How does a small protein grip a surface that is greasy in one place and charged in another? Our target, a DUF1499 domain-containing protein from Sphingobacterium, poses that problem. It offers a largely hydrophobic helix, exposed aromatic rings, and strands and loops dotted with acidic side chains.

The target sequence, which may be one domain of the protein, is: MIKNHKPFRKAITITLSVIAILSLYELGRRNIGGFAGSYPFAETWTIHHPLEDVKLRLAKLHRISPNLFRDTASLQFTNAYSSDPSSQDRIDFYYADRDEYVQVIITSSWECDTCAEVALVSFTSRKNSTIRLMNRDFNWFANRREIQTFEDRILRHISED

We start from a 79-residue minibinder, two helices joined by a loop: DELEREIIKALNELVKARIEAFEAYKEYVKEKKESGGKFEDPDFYEAYKDMRKKSKRAKKLADELVELLFKYLREVLSA

Predicted starting complex, target first:
């Protein structure tokens, strides 16, 4: 491979500059959060279905796949303590392969009158009771993997048309 | 060269967007204190929506900058 010093030096400079800015953004993500109100670190999605429809879809998912939920016997929504704009319902999922509870908040969306918002808040290990906050307690690669895992295991079942 | 300009532009836009999101967050905190956290207060609700919108934009720009960086590296290393 024949190297041209000028293109590689410029490429290194640009790459280091971008990595520096992304690292600063990453530090902000992990220390300050994404400015999401009462759950500043939560990862959020807008679901283009009303909140009550999302709850019905979750009830269906619970019937079909009860092992995805913390409470396999019944579907429970608990009141989330929050100063945010609407009634917030907490639901916990379960990842059996990791033995972890997954804390989620659902609410009506600020983006549209017929939309819901799903907020992935935290993971609680059953083995040692440690809590890891989404977007705070994961490095960049692990954080993206956890987002994709939640999208694949849970979100696709409630966002379908 | 054009991709390099696009990356520099995206980098500057991300920095600006994150600062704007932080400023919107400060206004949200101020309005939350003044309203008692009640979304019936229209000034508080508008501050909340502004904060959420700007935070969502900053996140989108960060994700796009990562994609541009990978595209740039692939092109440089394949040349």
């Amino acid at each position: 491979m024949i190297k041209n010093h000028k293109p590689f030096r410029k490429a290194i400079t640009i790459t280091l500059s971008v990595i520096a800015i992304l690292s600063l953004y990453e530090l902000g993500r992990r220390n300050i959060g994404g400015f999401a109100g009462s759950y500043p670190f939560a990862e959020t999605w807008t679901i283009h279905h009303p909140l009550e429809d999302v709850k019905l879809r979750l009830a269906k998912l619970h019937r079909i796949s009860p092992n995805l939920f913390r409470d396999t016997a019944s579907l429970q929504f608990t009141n989330a303590y929050s100063s945010d704009p609407s009634s917030q319902d907490r639901i916990d999922f379960y990842y059996a392969d990791r033995d972890e509870y997954v804390q989620v908040i659902i609410t009506s969306s600020w983006e549209c009158d017929t939309c819901a918002e799903v907020a992935l808040v935290s993971f609680t290990s059953r083995k040692n009771s440690t809590i890891r906050l989404m977007n705070r307690d994961f490095n960049w690669f692990a954080n993206r993997r956890e987002i994709q895992t939640f999208e694949d295991r849970i979100l696709r079942h409630i966002s379908e048309d | 060269d054009e991709l390099e300009r696009e990356i520099i532009k995206a980098l500057n836009e991300l920095v600006k967007a994150r600062i704007e999101a932080f400023e919107a967050y400060k206004e949200y905190v101020k309005e939350k204190k003044e309203s008692g956290g009640k979304f019936e207060d229209p000034d508080f609700y508008e501050a909340y929506k502004d904060m959420r919108k700007k935070s969502k934009r900053a996140k989108k720009l960060a994700d796009e900058l990562v994609e541009l960086l990978f595209k740039y590296l692939r092109e440089v290393l394949s040349a």

The structures and binding changes here all come from computer prediction, not from laboratory measurement. Each design makes several swaps in the binder and is compared with the current lead, the best design so far.

We begin with L14->F, A62->G and E75->R, and the modelled interface improves. Binder position 14, on the first helix, still touches target Y25, now ring against ring. On the second helix, glycine 62 withdraws from that tyrosine, and binder V66 gains contact with it. The smaller residue may let the helix settle closer, though no swap is tested alone. Position 75 has no steady contact before or after. All three swaps carry forward into the current lead.

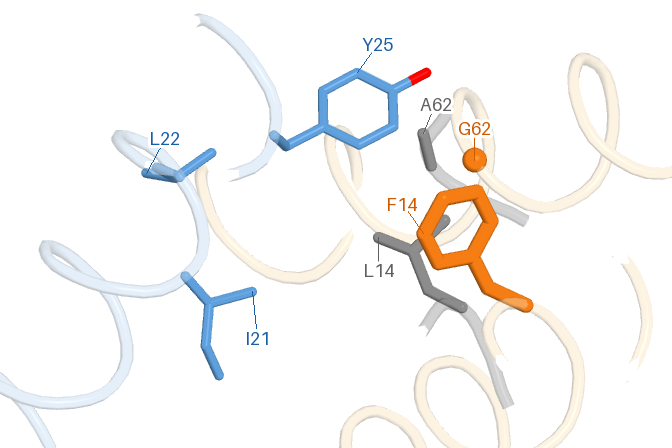
L14->F and A62->G beside target I21, L22 and Y25, with old side chains gray, new ones orange and target residues blue. Dashes in these pictures mark polar contacts in a single prediction; the text counts only contacts that most of the models share.

Next come K53->R, L69->M and F70->L, all on the second helix. Again the modelled interface improves. Arginine lies against target W110 as lysine did, and flexible methionine takes over leucine's contacts with target V18, I21 and L22. Leucine 70 keeps target F141 but gives up L22 and W140, while binder Y72 gains a hydrogen bond to target T15. Perhaps the slimmer side chains let the helix seat better. This design becomes the current lead, with all three swaps kept.

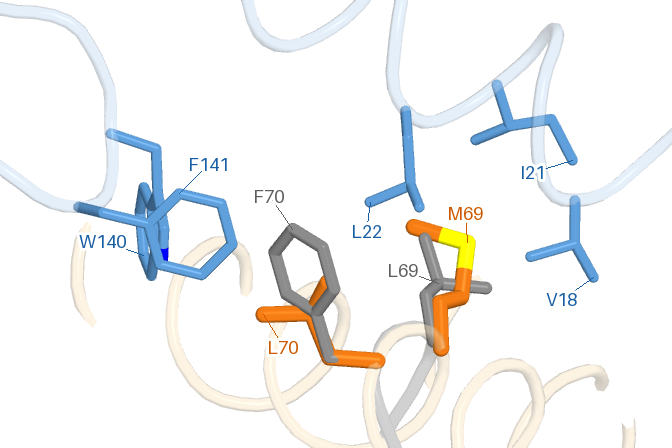
L69->M and F70->L with target V18, I21, L22, W140 and F141.

With Y25->L, K32->Y and F39->I, the modelled interface is essentially unchanged. Binder positions 25 and 32, on the first helix, have little contact either way. In the binder's loop, F39 rested on target S83, D84 and P85, and isoleucine lets go of all three. That loop contact therefore seems dispensable, at least in this combination. The current lead stays.

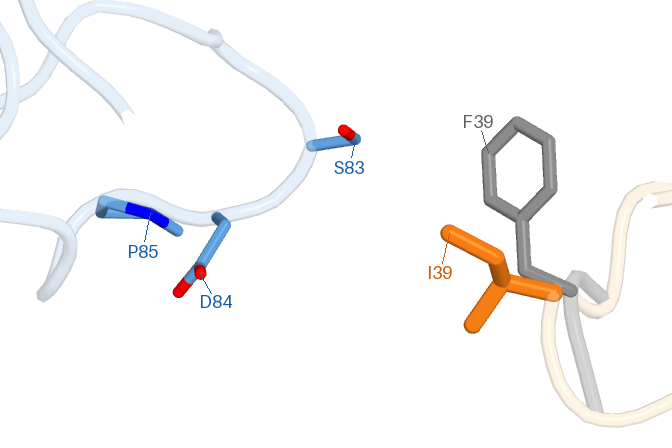
F39->I near target S83, D84 and P85.

Now take F39->L, R52->T and Y72->F. The modelled interface deteriorates. Leucine also releases the target loop, a loss just tolerated, so suspicion falls on the binder's second helix. Threonine 52 loses arginine's salt bridge to target E117 and its contact with W110. Phenylalanine 72 still covers target I14, T15 and V18, but has no hydroxyl to bond with T15. Either loss could matter.

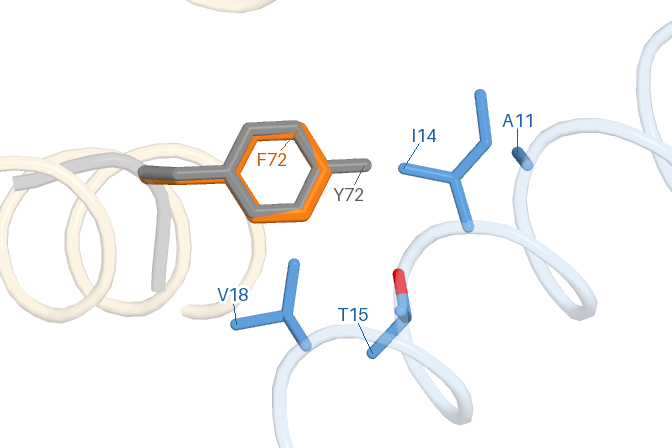
Y72->F beside target A11, I14, T15 and V18.

Y25->R, Y28->H and D63->F make the modelled interface deteriorate sharply. On the binder's first helix, arginine 25 finds the backbone of target I32 and histidine 28 reaches target A36. On the second, phenylalanine cannot replace aspartate's salt bridge to target R144. The binder shifts, and its M69 leaves target I21 and L22. The new contacts apparently fail to pay for the disturbed ones.

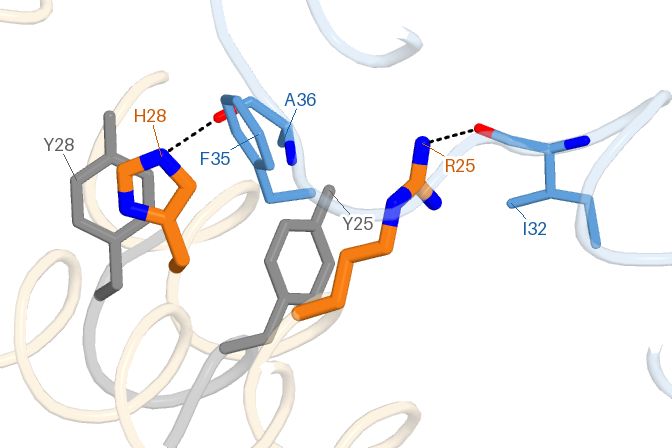
Y25->R and Y28->H with target I32, F35 and A36.

The next design combines K32->Y, V66->F and M69->I, and its modelled interface deteriorates heavily. Phenylalanine 66 touches the same target residues as valine, L22, Y25 and W140, and isoleucine 69 keeps methionine's partners, so the contacts alone explain little. Since K32->Y was tolerated earlier, I suspect shape: a large ring or a stiff, branched side chain may fit poorly against the target helix.

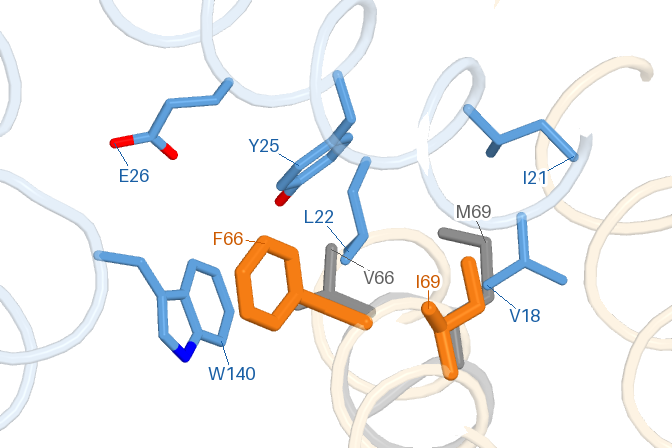
V66->F and M69->I among target V18, I21, L22, Y25 and W140.

What about F14->M, F39->M and L73->F? The modelled interface deteriorates. Methionine 14 fails to hold target Y25, and methionine 39 only brushes target D84. Near the end of the binder's second helix, phenylalanine 73 keeps leucine's contacts with target V18, I19 and L22. The lost ring pairing at 14 is a plausible cause, although extra bulk at 73 could contribute.

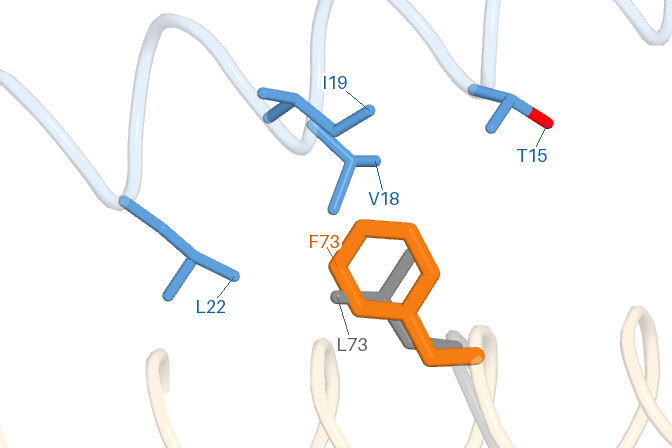
L73->F against target T15, V18, I19 and L22.

For F39->H, Y45->F and V66->R, the modelled interface deteriorates markedly. Histidine 39 adds hydrogen bonds to the backbone of target D84, P85 and S86, and phenylalanine 45, on the second helix, stays on target P85. Arginine 66, however, puts a long, charged side chain among target L22, Y25 and W140, which is probably costly. Nearby, binder D63 loses its salt bridge and binder L70 leaves target F141.

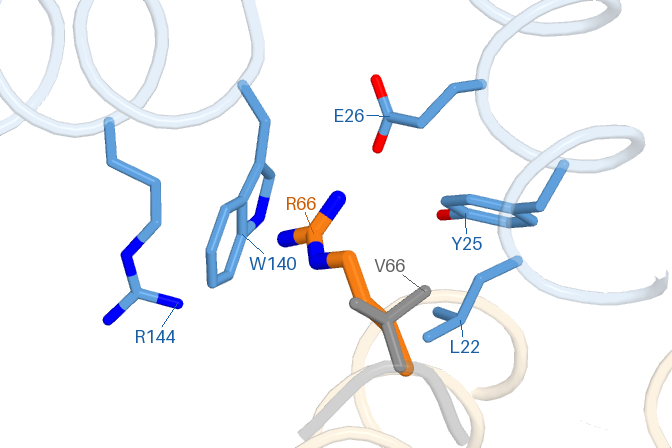
V66->R with target L22, Y25, E26, W140 and R144.

We turn to Y48->R, V66->Y and L73->F, where the modelled interface deteriorates severely. The binder's placement becomes too uncertain to read new contacts. We can say that the swaps remove a second-helix ring that touched target P85 and W110, and enlarge two side chains facing target L22. Crowding at 66 would fit the earlier phenylalanine and arginine results.

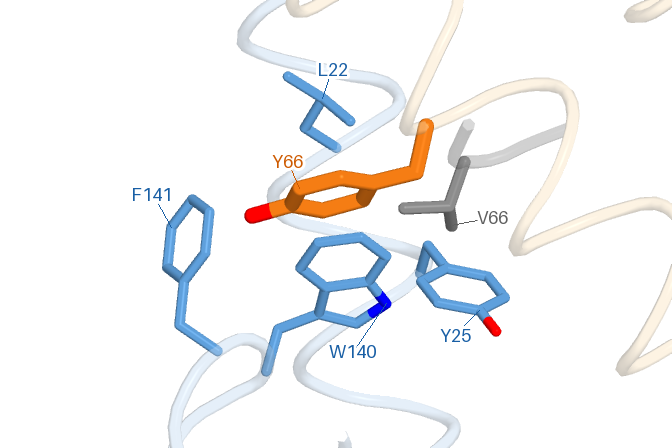
V66->Y near target L22, Y25, W140 and F141.

With V15->I, Y72->Q and V76->I, the modelled interface deteriorates. The isoleucines, one on each binder helix, add no steady contact. Glutamine 72 keeps only target I14, losing tyrosine's hold on V18 and its hydrogen bond to T15, and neighbouring binder L73 leaves target I19 and L22. A polar chain seems a poor substitute for a broad ring on this greasy surface.

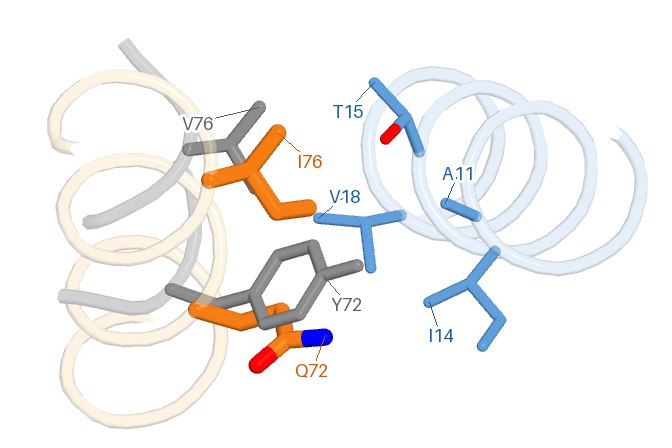
Y72->Q and V76->I beside target A11, I14, T15 and V18.

Consider F39->Y, R52->D and L70->F. Here the modelled interface deteriorates. Tyrosine 39 adds a hydrogen bond to the backbone of target S83, and phenylalanine 70 regains target L22 and W140. Aspartate 52 hydrogen-bonds to target W110, but brings negative charge close to target E111 and E117, where arginine had a salt bridge. Repulsion is a likely explanation, though the design also undoes a swap from an earlier gain.

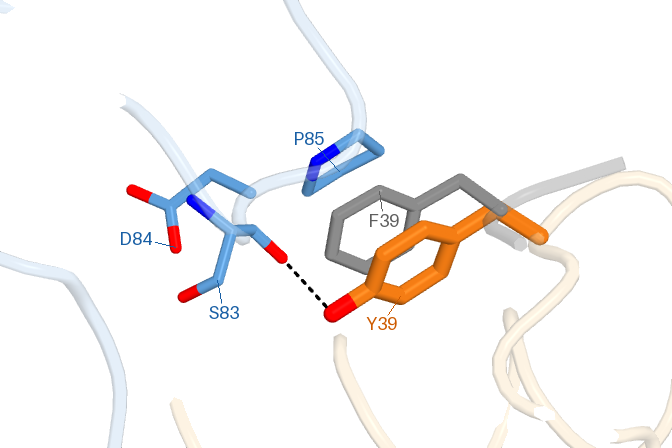
F39->Y against target S83, D84 and P85.

F14->S, E67->V and M69->L together make the modelled interface deteriorate. Serine 14, like methionine before it, loses target Y25. Valine 67, on the second helix, gains target W140, and leucine 69 keeps methionine's partners. Elsewhere, binder D63 trades its salt bridge for hydrogen bonds, and binder Y72 loses target T15. The result again hints that position 14 benefits from a ring.

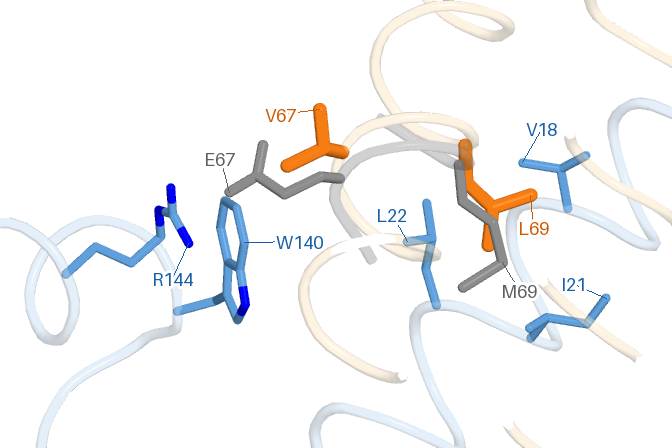
M69->L and E67->V with target V18, I21, L22, W140 and R144.

Next are E4->F, K49->L and Y72->H, and the modelled interface deteriorates steeply. Phenylalanine 4, early in the first helix, reaches target I14. On the second helix, leucine 49 scarcely meets target W110, which lysine lay against. Histidine 72 keeps the hydrogen bond to target T15 and contact with V18, but loses I14. Binder D63 loses its salt bridge too. Keeping the T15 bond is evidently not enough to offset these changes.

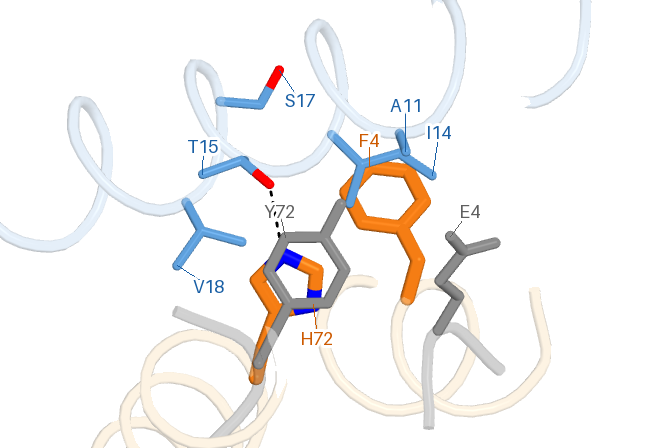
Y72->H and E4->F near target A11, I14, T15, S17 and V18.

The swaps Y48->A, K56->R and L70->A bring a large deterioration in the modelled interface. No reliable placement emerges, so we can reason only from the old contacts. Arginine 56 preserves the charge that paired with target E111. The alanines remove the side chains that met target P85, W110 and F141, making lost packing along the second helix the likelier cause.

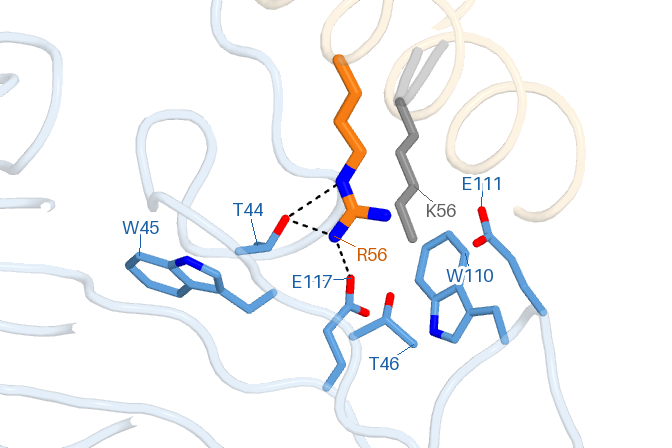
K56->R near target T44, T46, W110, E111 and E117.

Under R53->F, S55->Q and Y72->N, the modelled interface deteriorates. Phenylalanine 53 stays on target W110, without arginine's charge. Glutamine 55, midway along the second helix, gains contacts with target G34 and F35, including a backbone hydrogen bond. Asparagine 72 merely grazes target I14 and V18 and loses the bond to T15, which may outweigh those gains.

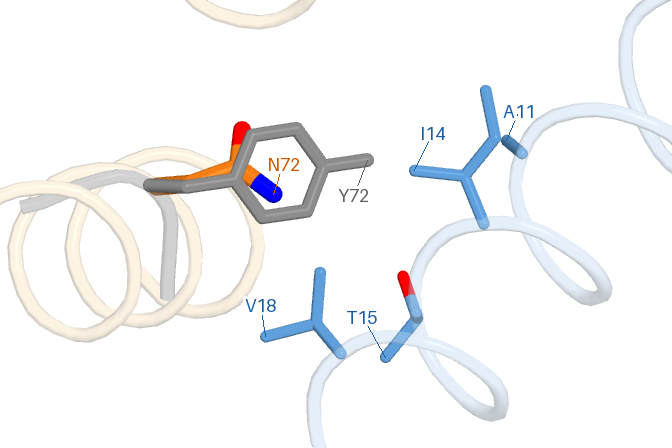
Y72->N beside target A11, I14, T15 and V18.

Now we try Y28->F, G62->T and M69->L. The modelled interface deteriorates greatly. Binder position 28 still has no steady partner, and threonine 62 only skims target L22 and Y25. Yet the binder shifts: leucine 69 touches target T15 and V18, leaving I21 and L22, and binder V66 loses target Y25. A branched side chain in glycine's place may prevent the helices from approaching as before.

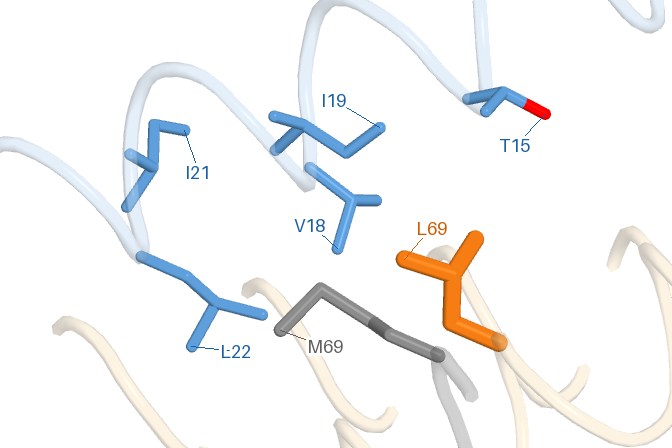
M69->L with target T15, V18, I19, I21 and L22.

With R53->F, G62->V and Y72->G, the modelled interface deteriorates by a wide margin. Phenylalanine 53 again keeps target W110, while glycine 72 abandons all of tyrosine's contacts. Valine 62 touches target Y25, but binder V66 loses that residue and binder M69 loses target I21 and L22. This echoes threonine at 62, suggesting that filling the space displaces more useful contacts.

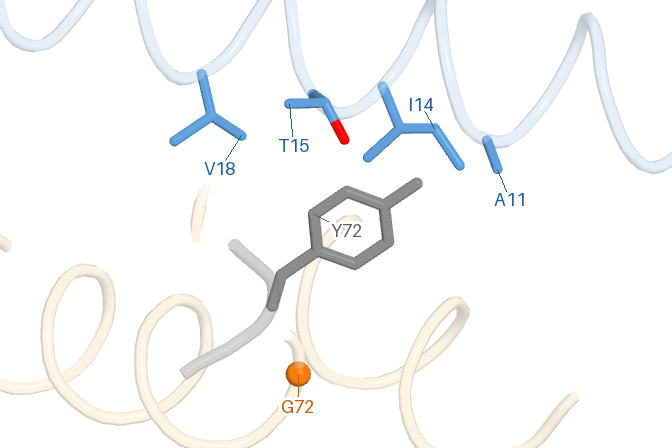
Y72->G near target A11, I14, T15 and V18.

For K9->E, S55->D and Y72->Q, the modelled interface deteriorates. Position 9, on the first helix, has no steady contact either way. Aspartate 55 touches target F35, while nearby binder K59 loses its salt bridge to target E43. Glutamine 72 again holds only target I14, and binder L73 again leaves target I19 and L22, a repetition that points toward the missing tyrosine.

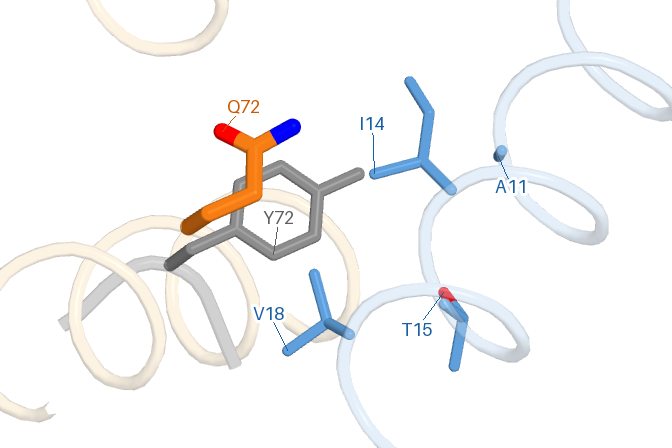
Y72->Q with target A11, I14, T15 and V18.

The best design overall is therefore the second, carrying L14->F, K53->R, A62->G, L69->M, F70->L and E75->R. Its modelled interface is confidently placed and much improved over the start.

Its sequence is: DELEREIIKALNEFVKARIEAFEAYKEYVKEKKESGGKFEDPDFYEAYKDMRRKSKRAKKLGDELVELMLKYLRRVLSA

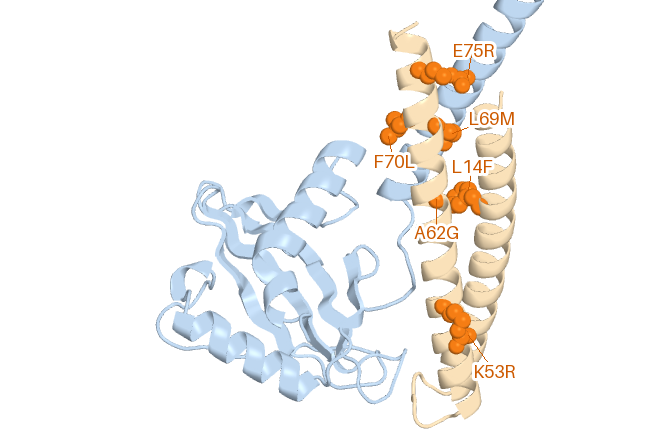
The final complex, with the target pale blue, the binder pale orange and side chains that differ from the start as orange spheres.

So what does this target want? Because the swaps came in groups, the answer rests on recurring patterns. The predictions favor a binder whose second helix fits closely against the target's hydrophobic helix and its W140 and F141. That means glycine at binder position 62, compact valine at 66, flexible methionine at 69, and leucines at 70 and 73. Tyrosine suits 72, covering target I14 and V18 while hydrogen-bonding to T15; every design replacing it fares worse. From the first helix, phenylalanine 14 supplies a ring for target Y25.

Further along, the predictions favor keeping binder Y48 and the long, basic side chains at 49, 52 and 53 around target W110. Binder R52, K56 and K59 pair with target E117, E111 and E43, and binder D63 with target R144. The loop contact at binder position 39 looks more negotiable.

They disfavor branched side chains at binder position 62, bulk or charge at 66, an acid at 52, and giving up the rings at 14, 48 or 72. Above all, they favor preserving the fit of the second helix over adding contacts at its edges.